# Refining a helical minibinder against a Saccharothrix DUF2267 protein

The surface in question, on a DUF2267 domain-containing protein from Saccharothrix, runs across short helical stretches and the loops beside them. It mixes small hydrophobic side chains and prolines with charged residues, mostly acidic.

Target sequence: MAEHRELVEAIGRRGDLDTDTATAALTAVIATLAHGLPVPSRDRLAAALPASLEEAALVPGRPEHRPPDAVMIELAQRLDTGTERARHLVDAVLAGLDDTAPGIAELLRAALSDVPTHLG

Starting binder, with 77 residues and three helices: MTPYERHLQAHRRSVIAQKRFGKNPEAMKELRALHKFLDQVHSVIEGIKDPKVEDEYLRKKVKAFNKAFDKVIKKYN

Backbone model:
Amino acid sequence: MAEHRELVEAIGRRGDLDTDTATAALTAVIATLAHGLPVPSRDRLAAALPASLEEAALVPGRPEHRPPDAVMIELAQRLDTGTERARHLVDAVLAGLDDTAPGIAELLRAALSDVPTHLG
Amino acid sequence: MTPYERHLQAHRRSVIAQKRFGKNPEAMKELRALHKFLDQVHSVIEGIKDPKVEDEYLRKKVKAFNKAFDKVIKKYN
């Protein structure tokens, strides 16, 4: 509601995006990145999100580790755009979340880490 | 639903309940303990290689979770 709107507005400012684009990017980034997260991390992400975005974080299925370029391809497909634009949208989402919900940004960045298996 | 899907559903129910009852410290103490149980279940299944063994383990543990969880929800509803 107001929290969801605040997230979208921050993302739009950071990425110079209209509201519809920022809304779609936020949902797509959450759902795509959450799929790569361990289930306990999906739980922490959903707990930090507004109710309207909980279902995006609580994706079905087993965690899938994917290299960052495969994640970008999936995002580009979800958003019906190219991978360079998908990168811009991810950067805007993360920057906007740094402004409004830095704990969420931290969790999502963990899914983009290029060394996730080194730690576990 | 597969046993793994039931395990994911239990995680969803637990997260939603903690948000619903977040202002009640007594409820939160019990709900956090139940969520720790689910996290331990998840940690165990990461080490199980045989899908049949995983399914049996999950069936048992998720059933135990659901029973305890339903009692907590009823208590604080």

All structures and effects described here come from computation, and none has been measured by experiment. Each mutant is built on the current lead, the best design so far, and compared with it. The starting design is the first lead, and it has no reliably modelled position on the target.

## The binder's helices and connecting loop

If we introduce R12W and K19V, what we see is looser predicted binding. Both mutations replace long, positive side chains on the binder's first helix with hydrophobic ones. Neither the lead nor the mutant docks convincingly, so contacts cannot explain the difference.

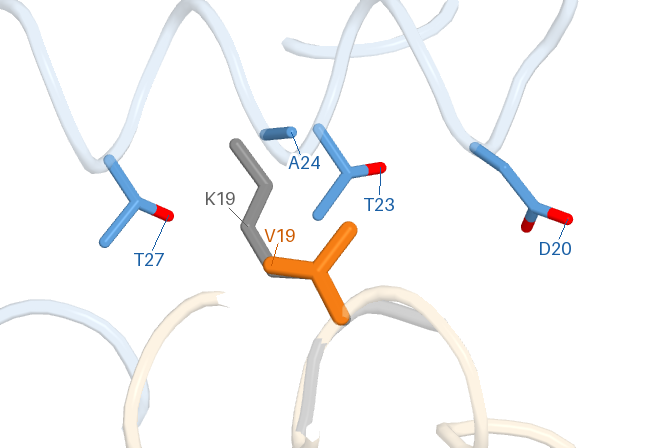
K19V near target Asp20, Thr23, Ala24 and Thr27, with the old binder overlaid on the new pose; in close-ups the old side chain is gray, the new one orange and the target's residues blue. Only one of the repeated predictions is pictured each time, with dashes for its possible hydrogen bonds; some don't hold up in repeat predictions, and the text doesn't count them.

The mutant carrying I16M and E54Q is a weaker predicted binder than the current lead. It puts a flexible methionine in place of a branched isoleucine on the first helix and removes a negative charge from the third. The pose is still uncertain, leaving the cause unclear.

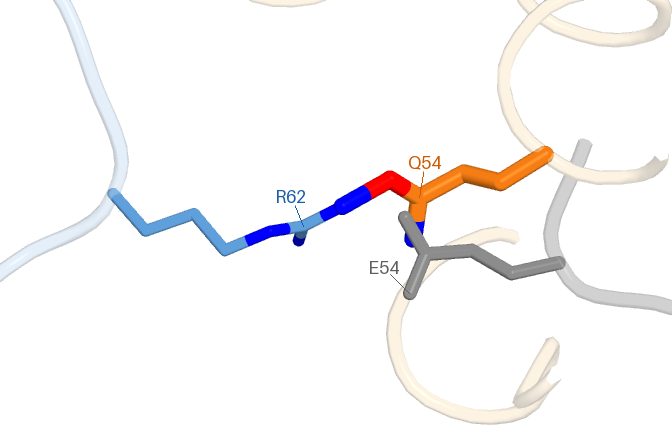
The binder's E54Q mutation beside target Arg62.

Relative to the current lead, K49P makes the design a better binder in the prediction. The complex now has a credible pose, although binder Pro49, in the loop between the second and third helices, makes no lasting contact with the target. Proline restricts the backbone, so it may help indirectly by steadying that loop. This mutant becomes the lead.

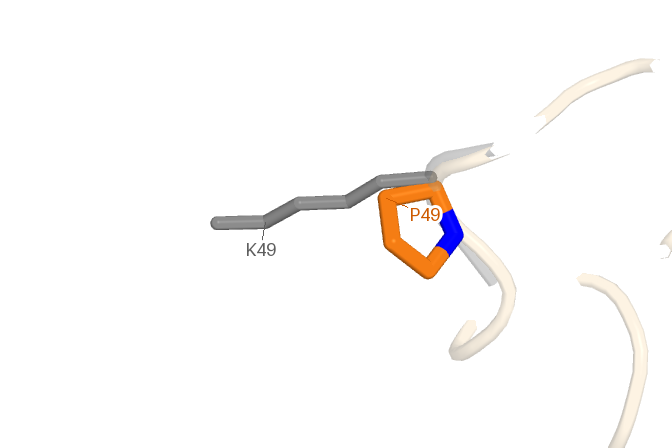
K49P, with no target residue close enough to be drawn.

## Around the target's Asp43, Glu54 and Arg62

Now look at Y4I with H35E. The predicted call is much reduced binding. In the lead, binder Tyr4 on the first helix rests against target Arg62, while binder His35 on the second touches and hydrogen-bonds to target Asp43. The mutant loses its defined pose. Isoleucine lacks tyrosine's flat ring, and glutamate could repel Asp43, so either mutation may be responsible.

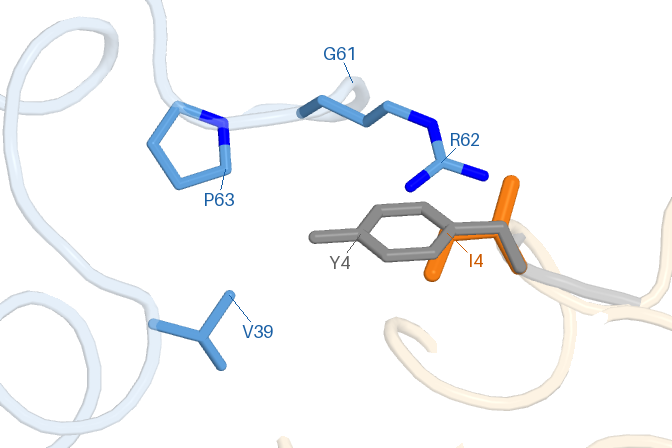
Y4I overlaid on the lead's pose, near target Val39, Gly61, Arg62 and Pro63.

Consider K19W with H35R. Predicted affinity falls far below that of the current lead. Binder Lys19 normally hydrogen-bonds to the backbone of target Ala46 and Leu49, lies against Ala47 and Glu54, and forms a salt bridge with that glutamate. Tryptophan has no charged tip to do the same, and arginine may be too long to replace His35 beside Asp43. No dependable pose remains to tell these effects apart.

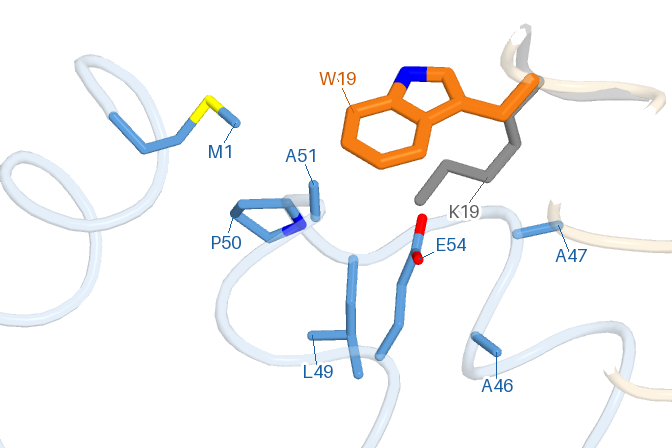
K19W overlaid on the lead's pose, near target Ala46, Ala47, Leu49 and Glu54.

If we introduce H11R and S43A, the model shows much tighter binding. Binder His11, on the first helix, touches target Val39 and Asp43 and hydrogen-bonds to the aspartate. Arg11 keeps the packing and forms a salt bridge with Asp43, as its dependable positive charge allows. Binder position 43, on the second helix, stays out of steady contact as either serine or alanine, though alanine may stabilize the helix. The salt bridge is the likelier explanation, but the mutations are not tested separately. Both carry forward into the new lead.

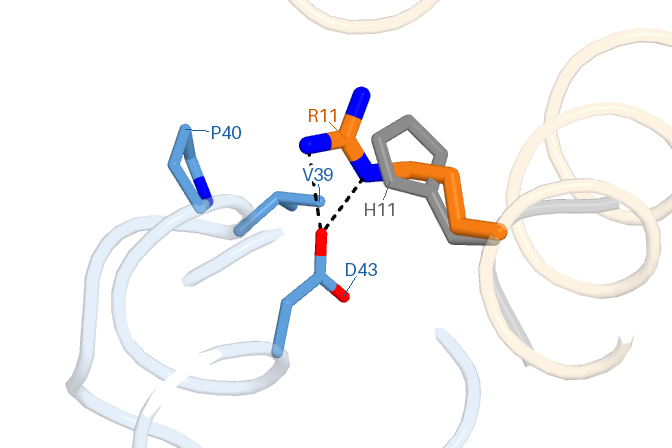
H11R beside target Val39, Pro40 and Asp43.

## The edges of the binding face

The mutant with Y4D and H42N is expected to bind far more weakly than the current lead. In the lead, Tyr4 meets target Arg62, and binder His42, on the second helix, lies over target Val39 and Pro40. Both rings give way to shorter polar groups, and the docking becomes unreliable. This pair alone cannot show which loss matters.

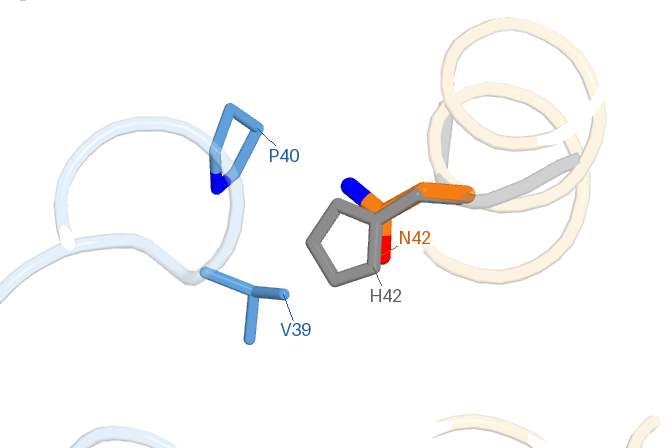
H42N overlaid on the lead's pose, beside target Val39 and Pro40.

Relative to the current lead, K19L with H42Y makes a much poorer predicted binder. Binder Tyr42 covers target Val39 and Pro40 as the histidine does. Binder Leu19, however, touches only target Ala47, giving up the backbone hydrogen bonds and the salt bridge to Glu54. New packing of binder Tyr4 on target Gly61 and binder Ile16 on target Glu54 does not make up the difference. The loss of lysine's polar contacts is the more plausible cause, although the tyrosine may contribute.

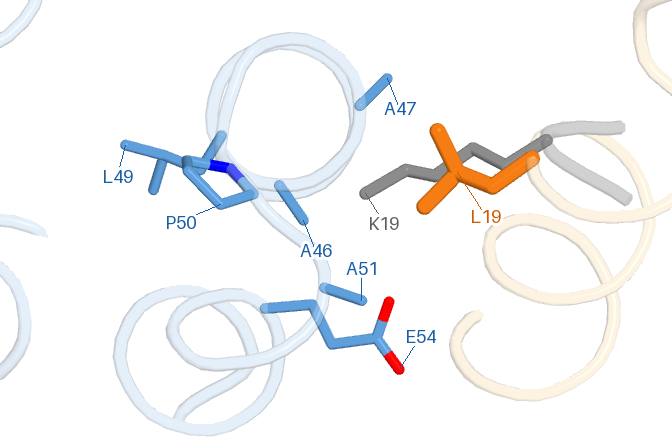
K19L among target Ala46, Ala47, Leu49, Pro50, Ala51 and Glu54.

## The binder's first helix at the Arg62 loop

Take Y4G on its own. The predicted call is sharply reduced binding. Glycine removes the side chain that rests on target Arg62, and the binder no longer settles in a clear position. Glycine also makes helices more flexible, so the effect could involve both packing and fold.

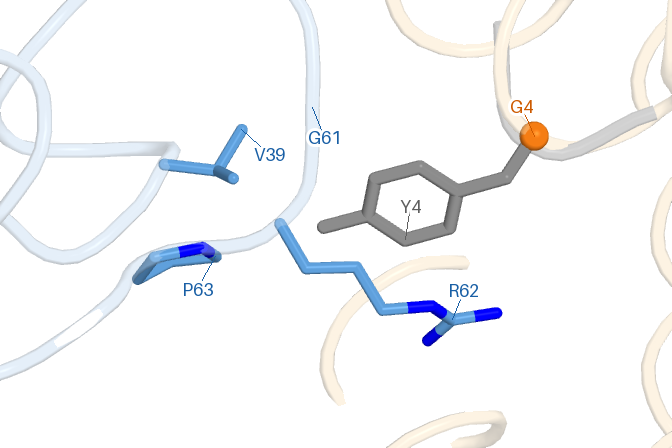
Y4G overlaid on the lead's pose, near target Val39, Gly61, Arg62 and Pro63.

Consider Y4D by itself. Computed affinity is greatly lowered relative to the current lead. Aspartate might seem a natural partner for target Arg62, yet the tyrosine's packing is replaced by no reliable pose at all. Opposite charge apparently cannot substitute for a broad ring here. This mutation alone is enough to account for the earlier result with H42N.

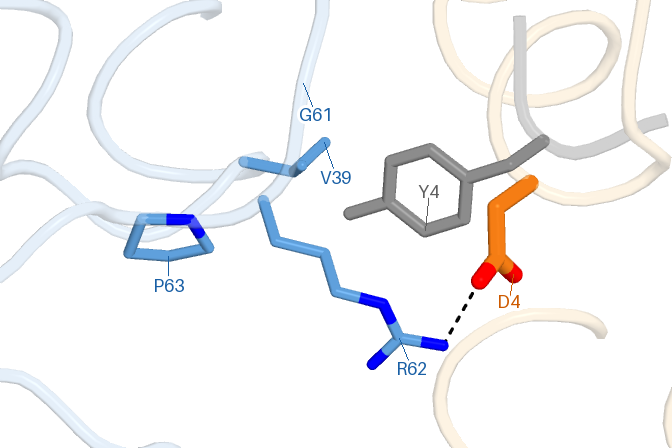
Y4D near target Val39, Gly61, Arg62 and Pro63.

If we introduce Y4H, we see far looser predicted binding. Histidine keeps an aromatic ring at the position facing target Arg62, but the pose still becomes uncertain. Its ring is smaller and more polar, which suggests that tyrosine's size and surface matter as well as its flatness.

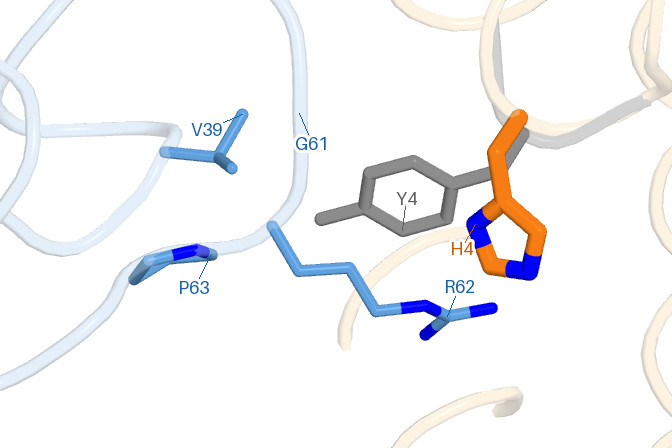
Y4H overlaid on the lead's pose, near target Val39, Gly61, Arg62 and Pro63.

The mutant combining Y4L and H42N is a much weaker binder than the current lead in the model. It alters the side chains that meet target Arg62 and the Val39 and Pro40 patch, and it has no trustworthy pose. Leucine is hydrophobic but offers no ring to lie against an arginine. That fits the other Tyr4 replacements, though its effect is not isolated.

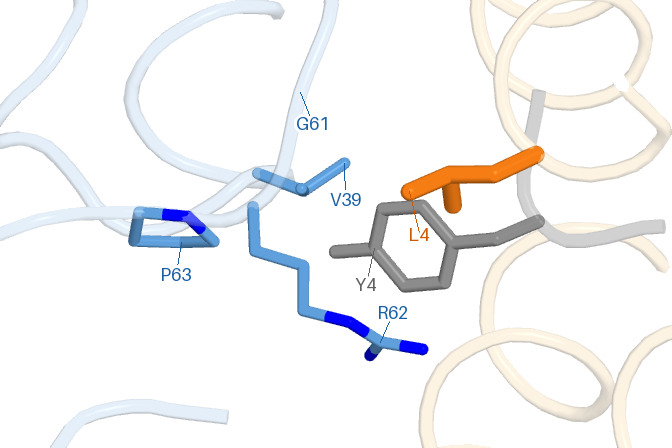
Y4L near target Val39, Gly61, Arg62 and Pro63.

## The center of the binding face

Relative to the current lead, R11K makes a far poorer predicted binder. Binder Arg11 packs against target Val39 and Asp43 and pairs with the aspartate's charge. Lysine is also positive, yet the defined pose disappears. Arginine and the original histidine both offer flat, hydrogen-bonding groups, so shape may count here along with charge.

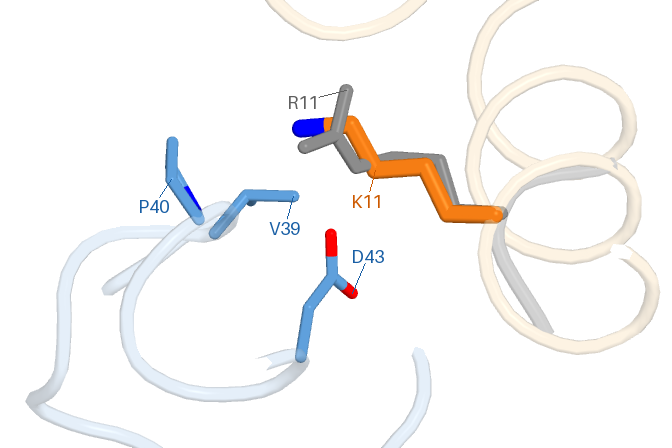
R11K overlaid on the lead's pose, beside target Val39, Pro40 and Asp43.

Look at Y4D together with D39N. The prediction is heavily reduced binding. Binder Asp39, on the second helix, sits close to the like charge of target Asp43, and asparagine could ease that repulsion. But the mutant also gives up Tyr4's contact with target Arg62 and fails to dock convincingly. Since Y4D alone does as much, the value of D39N stays unknown.

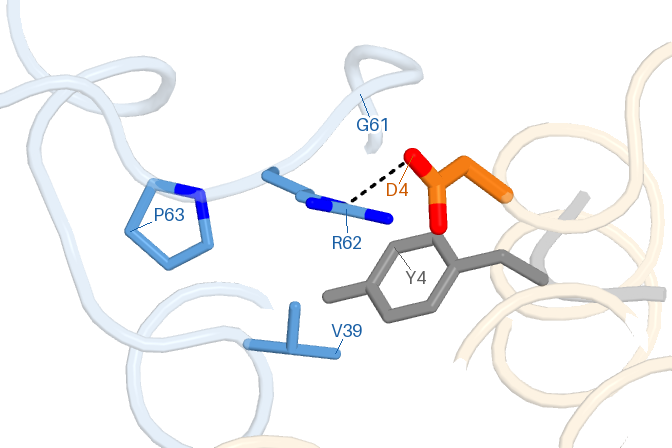
The Y4D mutation of this pair, near target Val39, Gly61, Arg62 and Pro63.

Consider V15E. Predicted affinity drops steeply from that of the current lead. Binder Val15, on the first helix, nestles against target Asp43, Ala46 and Ala47, whereas the mutant has no settled pose. Glutamate probably brings too much bulk to this close fit and places a negative charge next to Asp43.

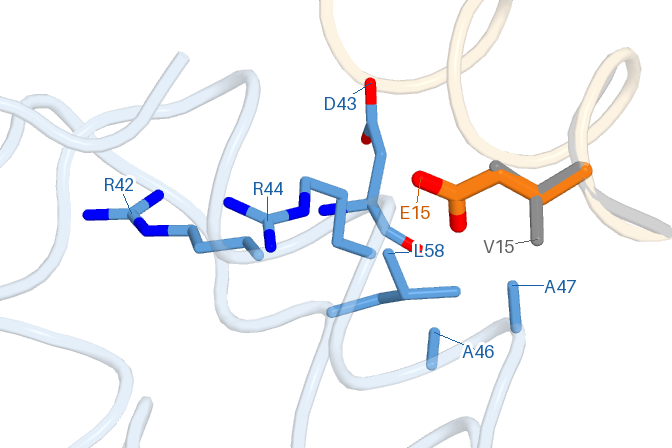
V15E overlaid on the lead's pose, with nearby target residues including Asp43, Ala46 and Ala47.

## Along the target's Glu55 to Gly61 stretch and Val39 patch

If we introduce R12A and I16D, modelled binding becomes much looser. In the lead, binder Arg12 forms a salt bridge with target Glu55, and both packs against Leu58 and hydrogen-bonds to its backbone. Binder Ile16 only grazes target Glu54. Alanine cannot reach as arginine does, and aspartate adds negative charge near the target's glutamates. Either could explain why the pose becomes unreliable.

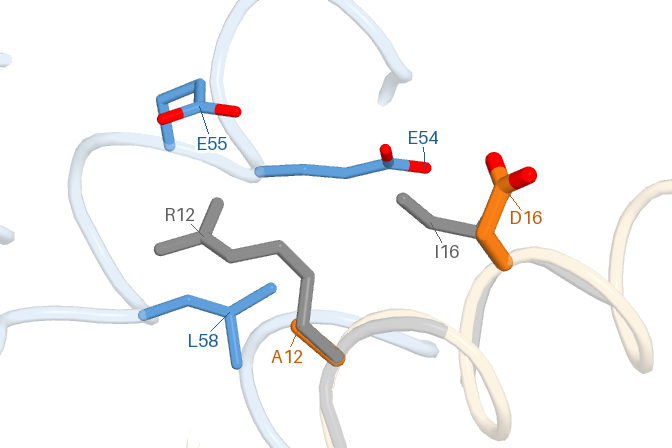
R12A and I16D overlaid on the lead's pose, beside target Glu54, Glu55 and Leu58.

The mutant with L8H and H35K is predicted to bind far more weakly than the current lead. Binder Leu8, on the first helix, fits against target Val39, Pro60 and Gly61, a largely nonpolar patch that probably suits histidine less well. Lysine, meanwhile, may not reproduce the geometry of His35's hydrogen bond to target Asp43. The mutant has no clear pose, and the two effects cannot be separated.

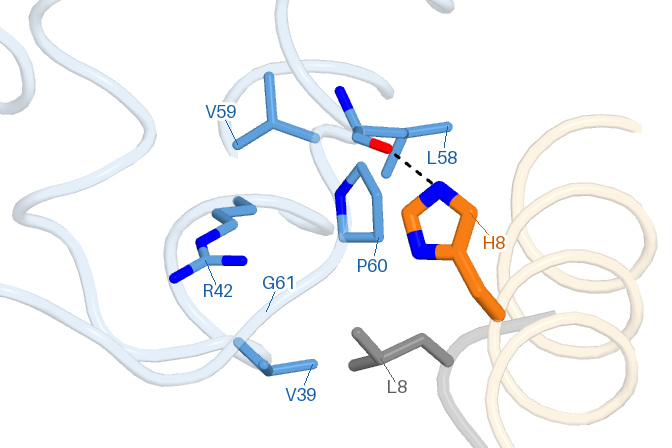
L8H among target Val39, Arg42, Leu58, Val59, Pro60 and Gly61.

Relative to the current lead, H42N with R59E makes a better predicted binder. Binder Asn42 only brushes target Val39 and Pro40, where histidine packs against them. Binder position 59, on the third helix, has no persistent target contact before or after, and binder Arg12 loses its hydrogen bond to the Leu58 backbone. These contacts do not explain the gain. Both mutations carry forward, and the result suggests that the Tyr4 changes drove the losses in earlier pairs containing H42N.

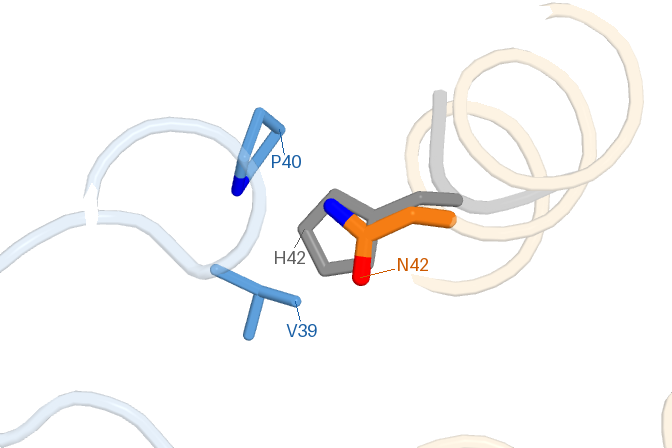
H42N beside target Val39 and Pro40.

Take R12D with N42Q. The predicted call is greatly reduced binding. Binder Asp12 still touches target Leu58, as arginine does, but brings a like charge close to target Asp43. Binder Arg11 also loses its packing on that aspartate. Binder Gln42 packs against target Val39, where asparagine makes only light contact. Charge reversal beside an acidic surface is the likelier cause, though it is not tested alone.

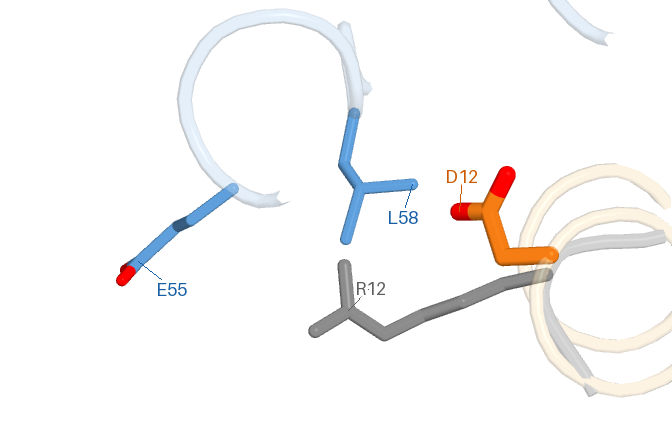
R12D beside target Glu55 and Leu58.

## The whole interface

The best design carries H11R, H42N, S43A, K49P and R59E. It is predicted to bind far better than the starting design, with a confidently modelled interface.

Final sequence: MTPYERHLQARRRSVIAQKRFGKNPEAMKELRALHKFLDQVNAVIEGIPDPKVEDEYLEKKVKAFNKAFDKVIKKYN

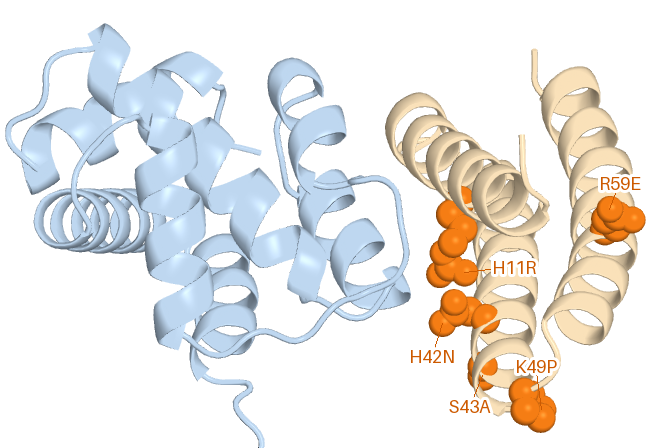
The final complex, with the target pale blue, the binder pale orange and side chains that differ from the start shown as orange spheres.

The predictions favor a binder whose first helix carries most of the interface. At binder position 4 they favor tyrosine against target Arg62, and at position 11 arginine against Asp43, each backed by single mutations. Position 15 suits a compact hydrophobic residue such as valine over Ala46 and Ala47. Paired mutations give less direct support for Leu8 on the Val39, Pro60 and Gly61 patch, Arg12 along Leu58, and Lys19 reaching Glu54 and the nearby backbone.

Beyond that helix, the favored design keeps binder His35 hydrogen-bonded to target Asp43 and binder Glu54 paired with target Arg62. It also has proline in the loop at position 49, while close packing at position 42 appears dispensable. The predictions argue against adding acidic side chains that face the target's Asp43, Glu54 and Glu55, and against stripping the charge from binder Lys19. They also caution against swaps that merely look conservative, such as lysine for Arg11 or histidine for Tyr4.